Q: The target is a PIN domain-containing protein from the DPANN group: MDFVIDANILFAALIKNSTTSALLFNQNLNLFAPEFILEEFMKYHEVILHKTNRTKDELSSIINLLHQIITIVPQEEYQQFIEKAKSICPDEKDEMYFALALKLNFAVWSNDRKLKEQEEIKVLNTKEVLERLP

The starting binder is a nanobody: EVQLVESGGGLVQPGGSLRLSCTASGMGGNFIIQGWYRQAPGNQRELAATIFNRGVASYADSVKGRFTISRDKNTVYLQMNSLKPEDTAVYYCHLFLIVSLMEPEHYWGQGTQVTVSS

Predicted structure:
Amino acid sequence: MDFVIDANILFAALIKNSTTSALLFNQNLNLFAPEFILEEFMKYHEVILHKTNRTKDELSSIINLLHQIITIVPQEEYQQFIEKAKSICPDEKDEMYFALALKLNFAVWSNDRKLKEQEEIKVLNTKEVLERLP
Amino acid sequence: EVQLVESGGGLVQPGGSLRLSCTASGMGGNFIIQGWYRQAPGNQRELAATIFNRGVASYADSVKGRFTISRDKNTVYLQMNSLKPEDTAVYYCHLFLIVSLMEPEHYWGQGTQVTVSS
């Protein structure tokens, strides 16, 4: 199953020992994120370091591992879909994730219920993702 | 220092084939996404094909079924079949790297001319 993940899915996995962490490594999932997620990560990486009690080098090592399981897509690939994403996305902070989902024709994995307030892109929360795994 | 060397362009008749190659060097150990973009005179640069770090390929609608992107180590190929005059453009190799702390880096080749004309 193929998903675009939002920043909060990534951050939840990095901060919490949770179902989200286990799902990121599930072999039945192909996970994609827009390059924009890197800007959000850089904005919040100090908070992530503090909450996880990790050094900068330890976080860098984890991020290198996550590159093997999450495909980061350069902005040039989804840039043409940003205008449409703006017109349908209920939450301005998630427009880039919708743009990538339109480009790839994939569902979005997000726990933001506001994103379900449109019908063009399928949005699944973590529970719904779990229910679809074998 | 990251460097991209493109080759394989040229003049070809409609219906012909070309194979572009792009060899990247000077990269770190991070996974990379490589793609081919093209720019016809008077137009903006547009995506033709991309190969993602897991080998998944994506194509523009205008080339789907005619172009095939593939990767062998540090070299990305674009096999261009059933070429049309509207495929005439400068083709640019694009490399996307993520370095420490998810810092993105973008690299572009110098471009290779593809001309399709009778």

How does it sit?

A: It has no reliable pose on the target. All structures and binding outcomes here are computed, not measured. Numbering runs sequentially along each chain, and each step mutates the template, the best design so far.

Q: Is binding enhanced by I98R, in CDR3?

A: No, it is predicted to diminish. A charged side chain replaces a hydrophobic one, but neither version docks convincingly, so contacts offer no explanation.

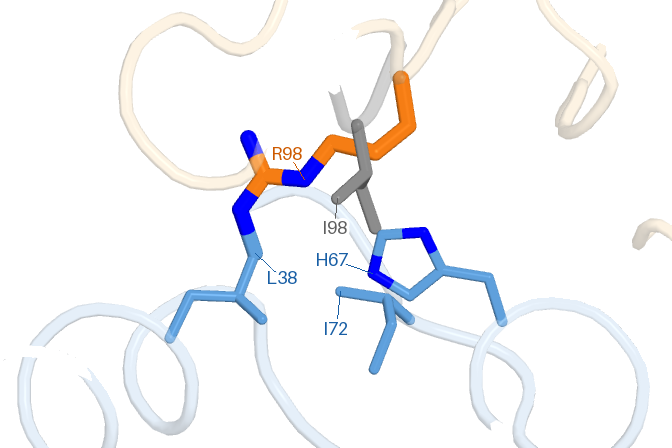
I98R near target L38, H67 and I72, with the old side chain gray, the new one orange and target residues blue. Throughout, dashed lines are the polar contacts of just the one model drawn; the text counts only contacts that most of the models share.

Q: Following F52S+S58T+I98L, how does the binder compare with the template?

A: It is predicted to bind worse. CDR2 loses an aromatic ring alongside two conservative swaps, and the pose stays uncertain.

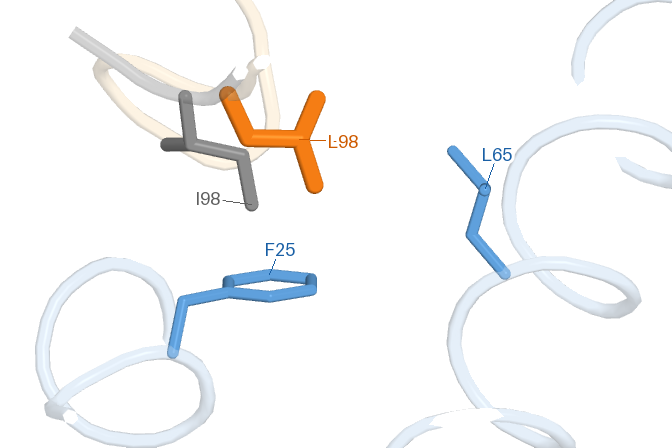
I98L near target F25 and L65, with the old binder laid onto the new pose.

Q: Weaker or stronger: the binder with R54I+F96K+L101D?

A: Weaker, by prediction. CDR2 gives up a charge and CDR3 trades two hydrophobic residues for charged ones, still without a dependable pose.

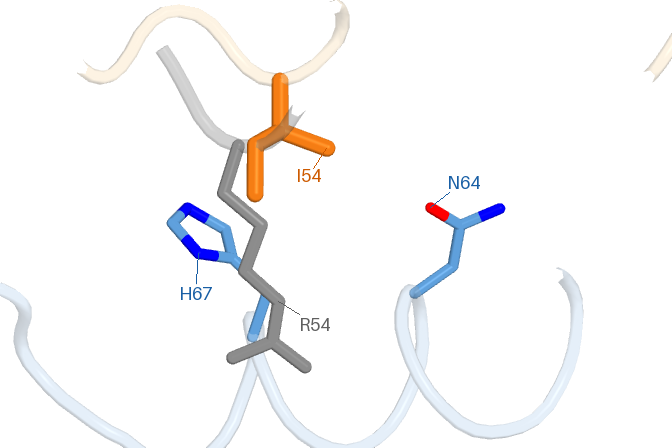
R54I near target N64 and H67, with the old binder overlaid on the new pose.

Q: Would R54S+S58L+F96I be a step backward?

A: Yes, modelled binding worsens. These CDR2 and CDR3 mutations leave the placement unresolved, so none can be singled out.

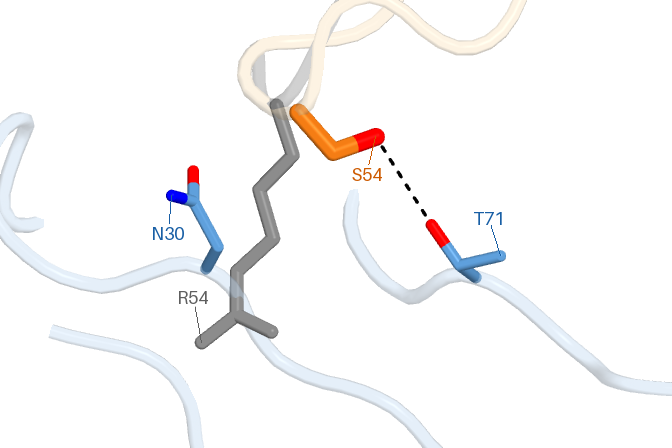
R54S near target N30 and T71, with the old binder overlaid on the new pose.

Q: Any binding penalty from N53D+S100D+H106I?

A: Yes, a predicted penalty. CDR2 and CDR3 each gain an acidic residue, but no trustworthy interface emerges to show why. The starting design remains the template.

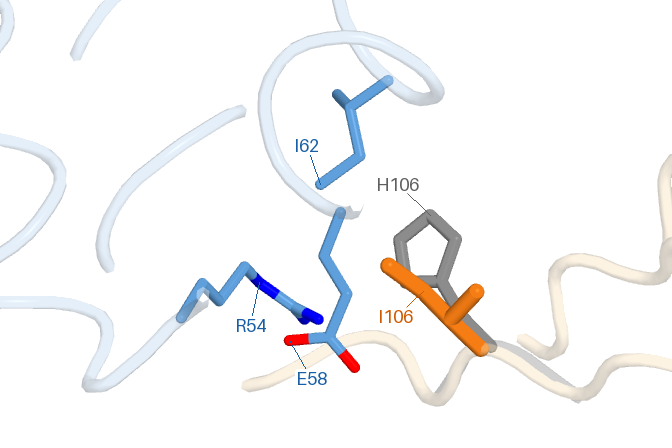
H106I near target R54, E58 and I62, with the old binder overlaid on the new pose.

Q: Does F52Y damage the interface?

A: No, predicted binding benefits greatly, and a confident pose appears. Y52, in CDR2, rests against target strand residues T71 and V73 and against E77, to which it also hydrogen-bonds. Tyrosine adds only a hydroxyl, so that bond plausibly anchors the ring. This becomes the template.

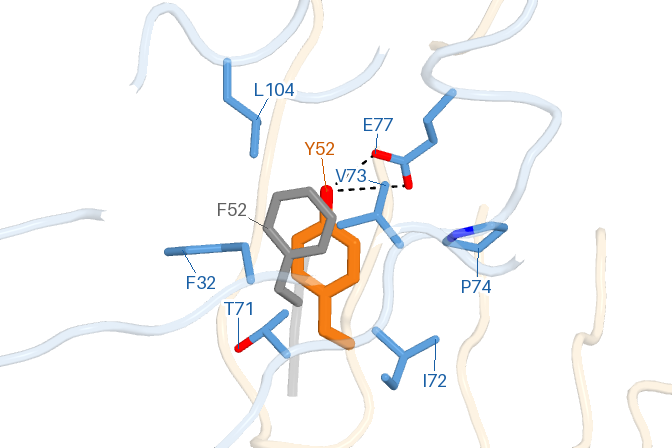
F52Y among target T71, V73, E77 and L104.

Q: Is binding enhanced by F31N+N53Q+M102L?

A: Yes, the models show it enhanced. In CDR1, F31 lay against target N64 and H67; N31 instead meets T71 and I72, hydrogen-bonding to the I72 backbone. Q53 exchanges its predecessor's bonds to the target backbone for one to T71. In CDR3, M102 touched target L38, F41, I63 and H67, whereas L102 settles on F41 and M42, a hydrophobic helical surface suited to leucine. The credit cannot be divided, and all three carry forward.

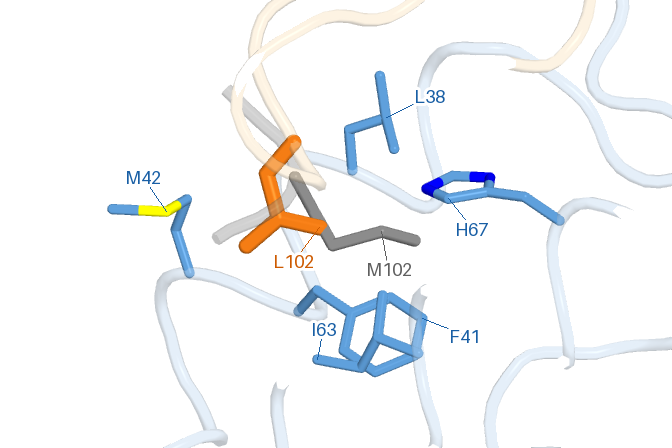
M102L beside target L38, F41, M42, I63 and H67.

Q: Following P104Y, how does the binder compare with the template?

A: It is predicted to bind far worse. Tyrosine touches target E35 and L38 just as proline does, but binder N31 loses its hold on target I72. Proline's rigidity or compactness may keep CDR3 in a shape that lets the neighboring loop seat.

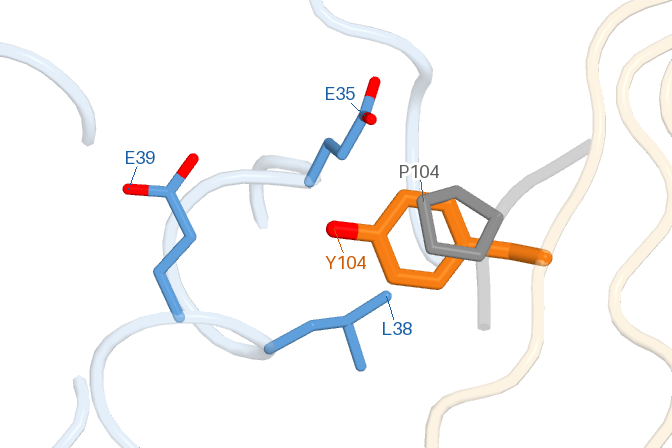
P104Y beside target E35, L38 and E39.

Q: Weaker or stronger: the binder with H94V+F96M+L102W?

A: Much weaker, as modelled. In CDR3, V94 drops histidine's contact with target P74, and M96 keeps E35 and P74 but loses I72. Bulky W102 leaves target M42 and spreads across L38, F41, I63 and H67. Binder N31 again loses its backbone bond, which may matter, though no single mutation can be blamed.

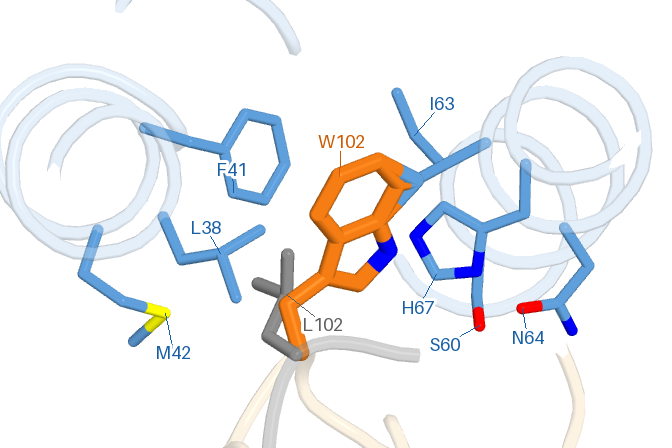
L102W among target L38, F41, M42, I63 and H67.

Q: Would F96Y be a step backward?

A: No, a predicted step forward. Phenylalanine lay against target E35, I72 and P74. Tyrosine gives up I72 but adds a hydrogen bond to E35. Pairing a hydroxyl with that carboxylate seems to outweigh some lost packing elsewhere. Y96 joins the template.

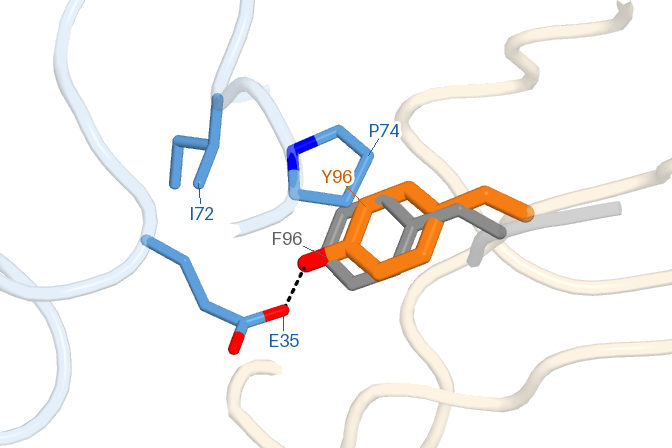
F96Y beside target E35, I72 and P74.

Q: Any binding penalty from P104Y on this template?

A: Yes, a large predicted penalty. Proline sat against target E35 and L38; with tyrosine, the binder has no reliable pose. That again suggests the loop depends on proline's shape, so P104 stays.

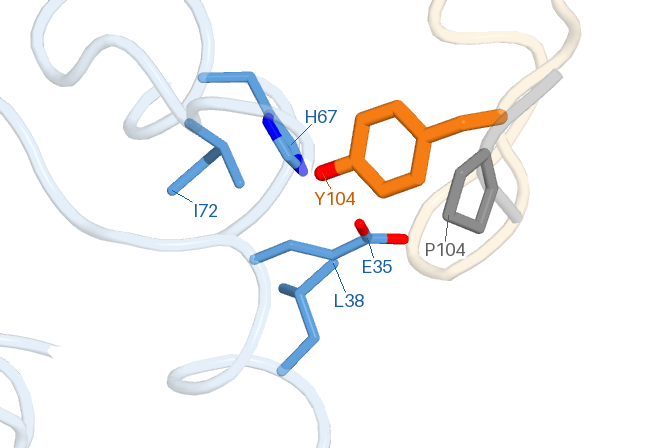
P104Y near target E35, L38, H67 and I72.

Q: Does I33V+Q53R+I98R damage the interface?

A: No, predicted binding roughly holds. In CDR1, residue 33 shifts from target T71 to P74. Q53 was bonding to target T71 and the H67 and I70 backbone; R53 bonds to the I69 backbone instead. R98 gains a salt bridge to target E35, keeps I72 and swaps H67 for L38. Gains and losses may cancel, and the template is unchanged.

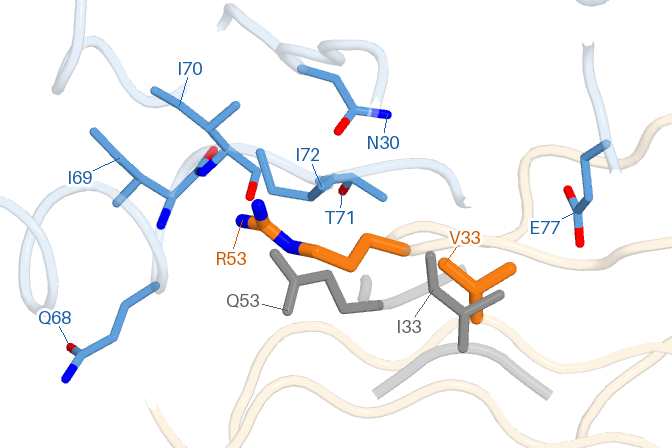
Q53R and I33V near target I69, I70, T71 and I72.

Q: Is binding enhanced by I98R alone on this template?

A: No, computed binding is diminished. Arginine keeps isoleucine's contacts with target H67 and I72, adding the E35 salt bridge and a backbone bond to H67. However, binder N30 loses target N64 and H67, and Y52 slips off T71. The long, charged side chain may disturb the surrounding fit by more than the salt bridge repays.

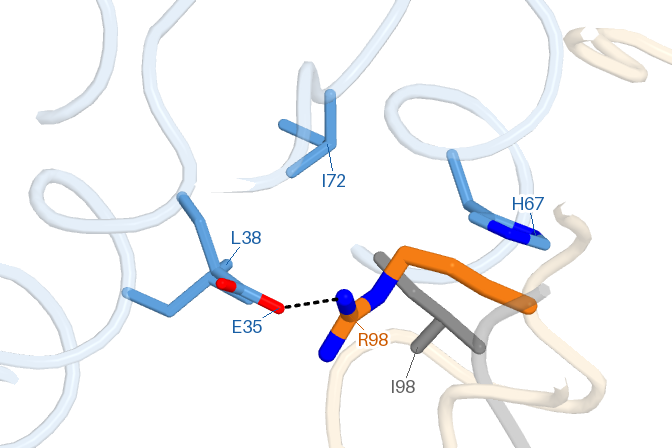
I98R among target E35, L38, H67 and I72.

Q: Following S58I, how does the binder compare with the template?

A: It is predicted to bind far worse. This CDR2 serine only grazes target K103 and L104, while isoleucine presses on L104. The contacts don't explain so large a drop; perhaps this spot favors a small polar group.

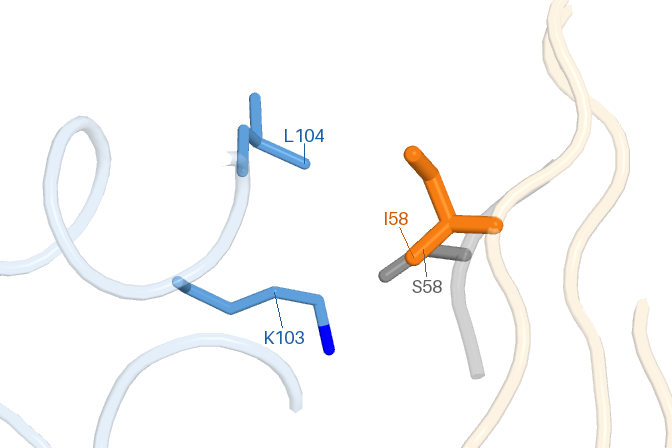
S58I beside target K103 and L104.

Q: Weaker or stronger: the binder with Q53R+L97A+S100G?

A: Stronger, by prediction. R53 keeps glutamine's bonds to target T71 and the H67 and I70 backbone, and adds packing and a backbone bond at Q68. Arginine's reach and multiple donors suit exposed carbonyls. In CDR3, residue 97 makes no lasting contact before or after, and G100 merely brushes target N64, yet binder I98 and L102 both gain target L38. The smaller residues may let the loop settle, so R53 cannot take sole credit. All three are kept.

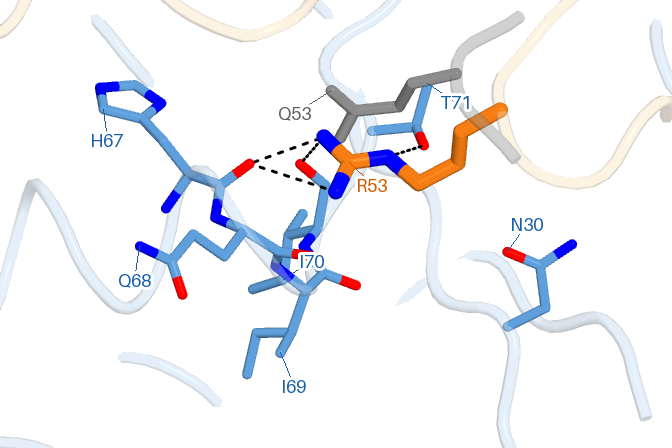
Q53R beside target H67, Q68, I70 and T71.

Q: Which design is best overall?

A: That last one, with a confident interface and far better predicted binding than the start. It carries F31N+F52Y+N53R+F96Y+L97A+S100G+M102L: EVQLVESGGGLVQPGGSLRLSCTASGMGGNNIIQGWYRQAPGNQRELAATIYRRGVASYADSVKGRFTISRDKNTVYLQMNSLKPEDTAVYYCHLYAIVGLLEPEHYWGQGTQVTVSS

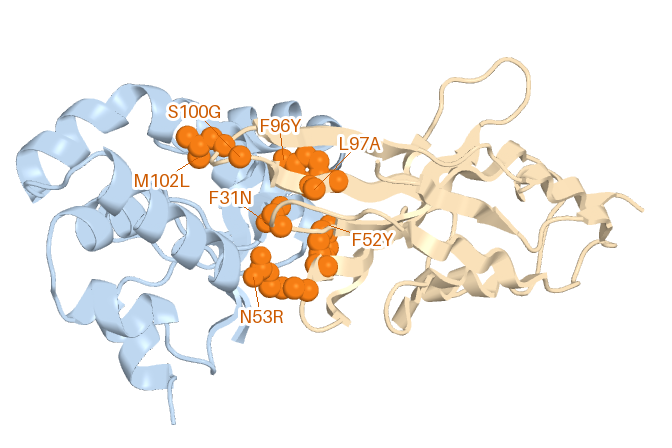
The final complex, with the target pale blue, the binder pale orange and side chains that differ from the start as orange spheres.

Q: What does this target want from a binder?

A: The predictions favor tyrosines at binder positions 52 and 96, each packing its ring while hydrogen-bonding to a target glutamate, E77 and E35 respectively. These are the clearest lessons, since each improves the design alone.

They also favor hydrogen-bond donors, binder N31 and R53, facing the target backbone from H67 to I72, though that evidence comes from combined mutations. In CDR3, aliphatic I98, L101 and L102 cover hydrophobic target residues including L38, F41, M42, I63 and I72. Proline suits binder position 104, and small, polar S58 ends up bonded to target K103.

The models argue against tyrosine at 104, isoleucine at 58 and arginine at 98 and, less certainly, tryptophan at 102. Each makes new contacts or keeps old ones, but that alone does not ensure a better overall fit.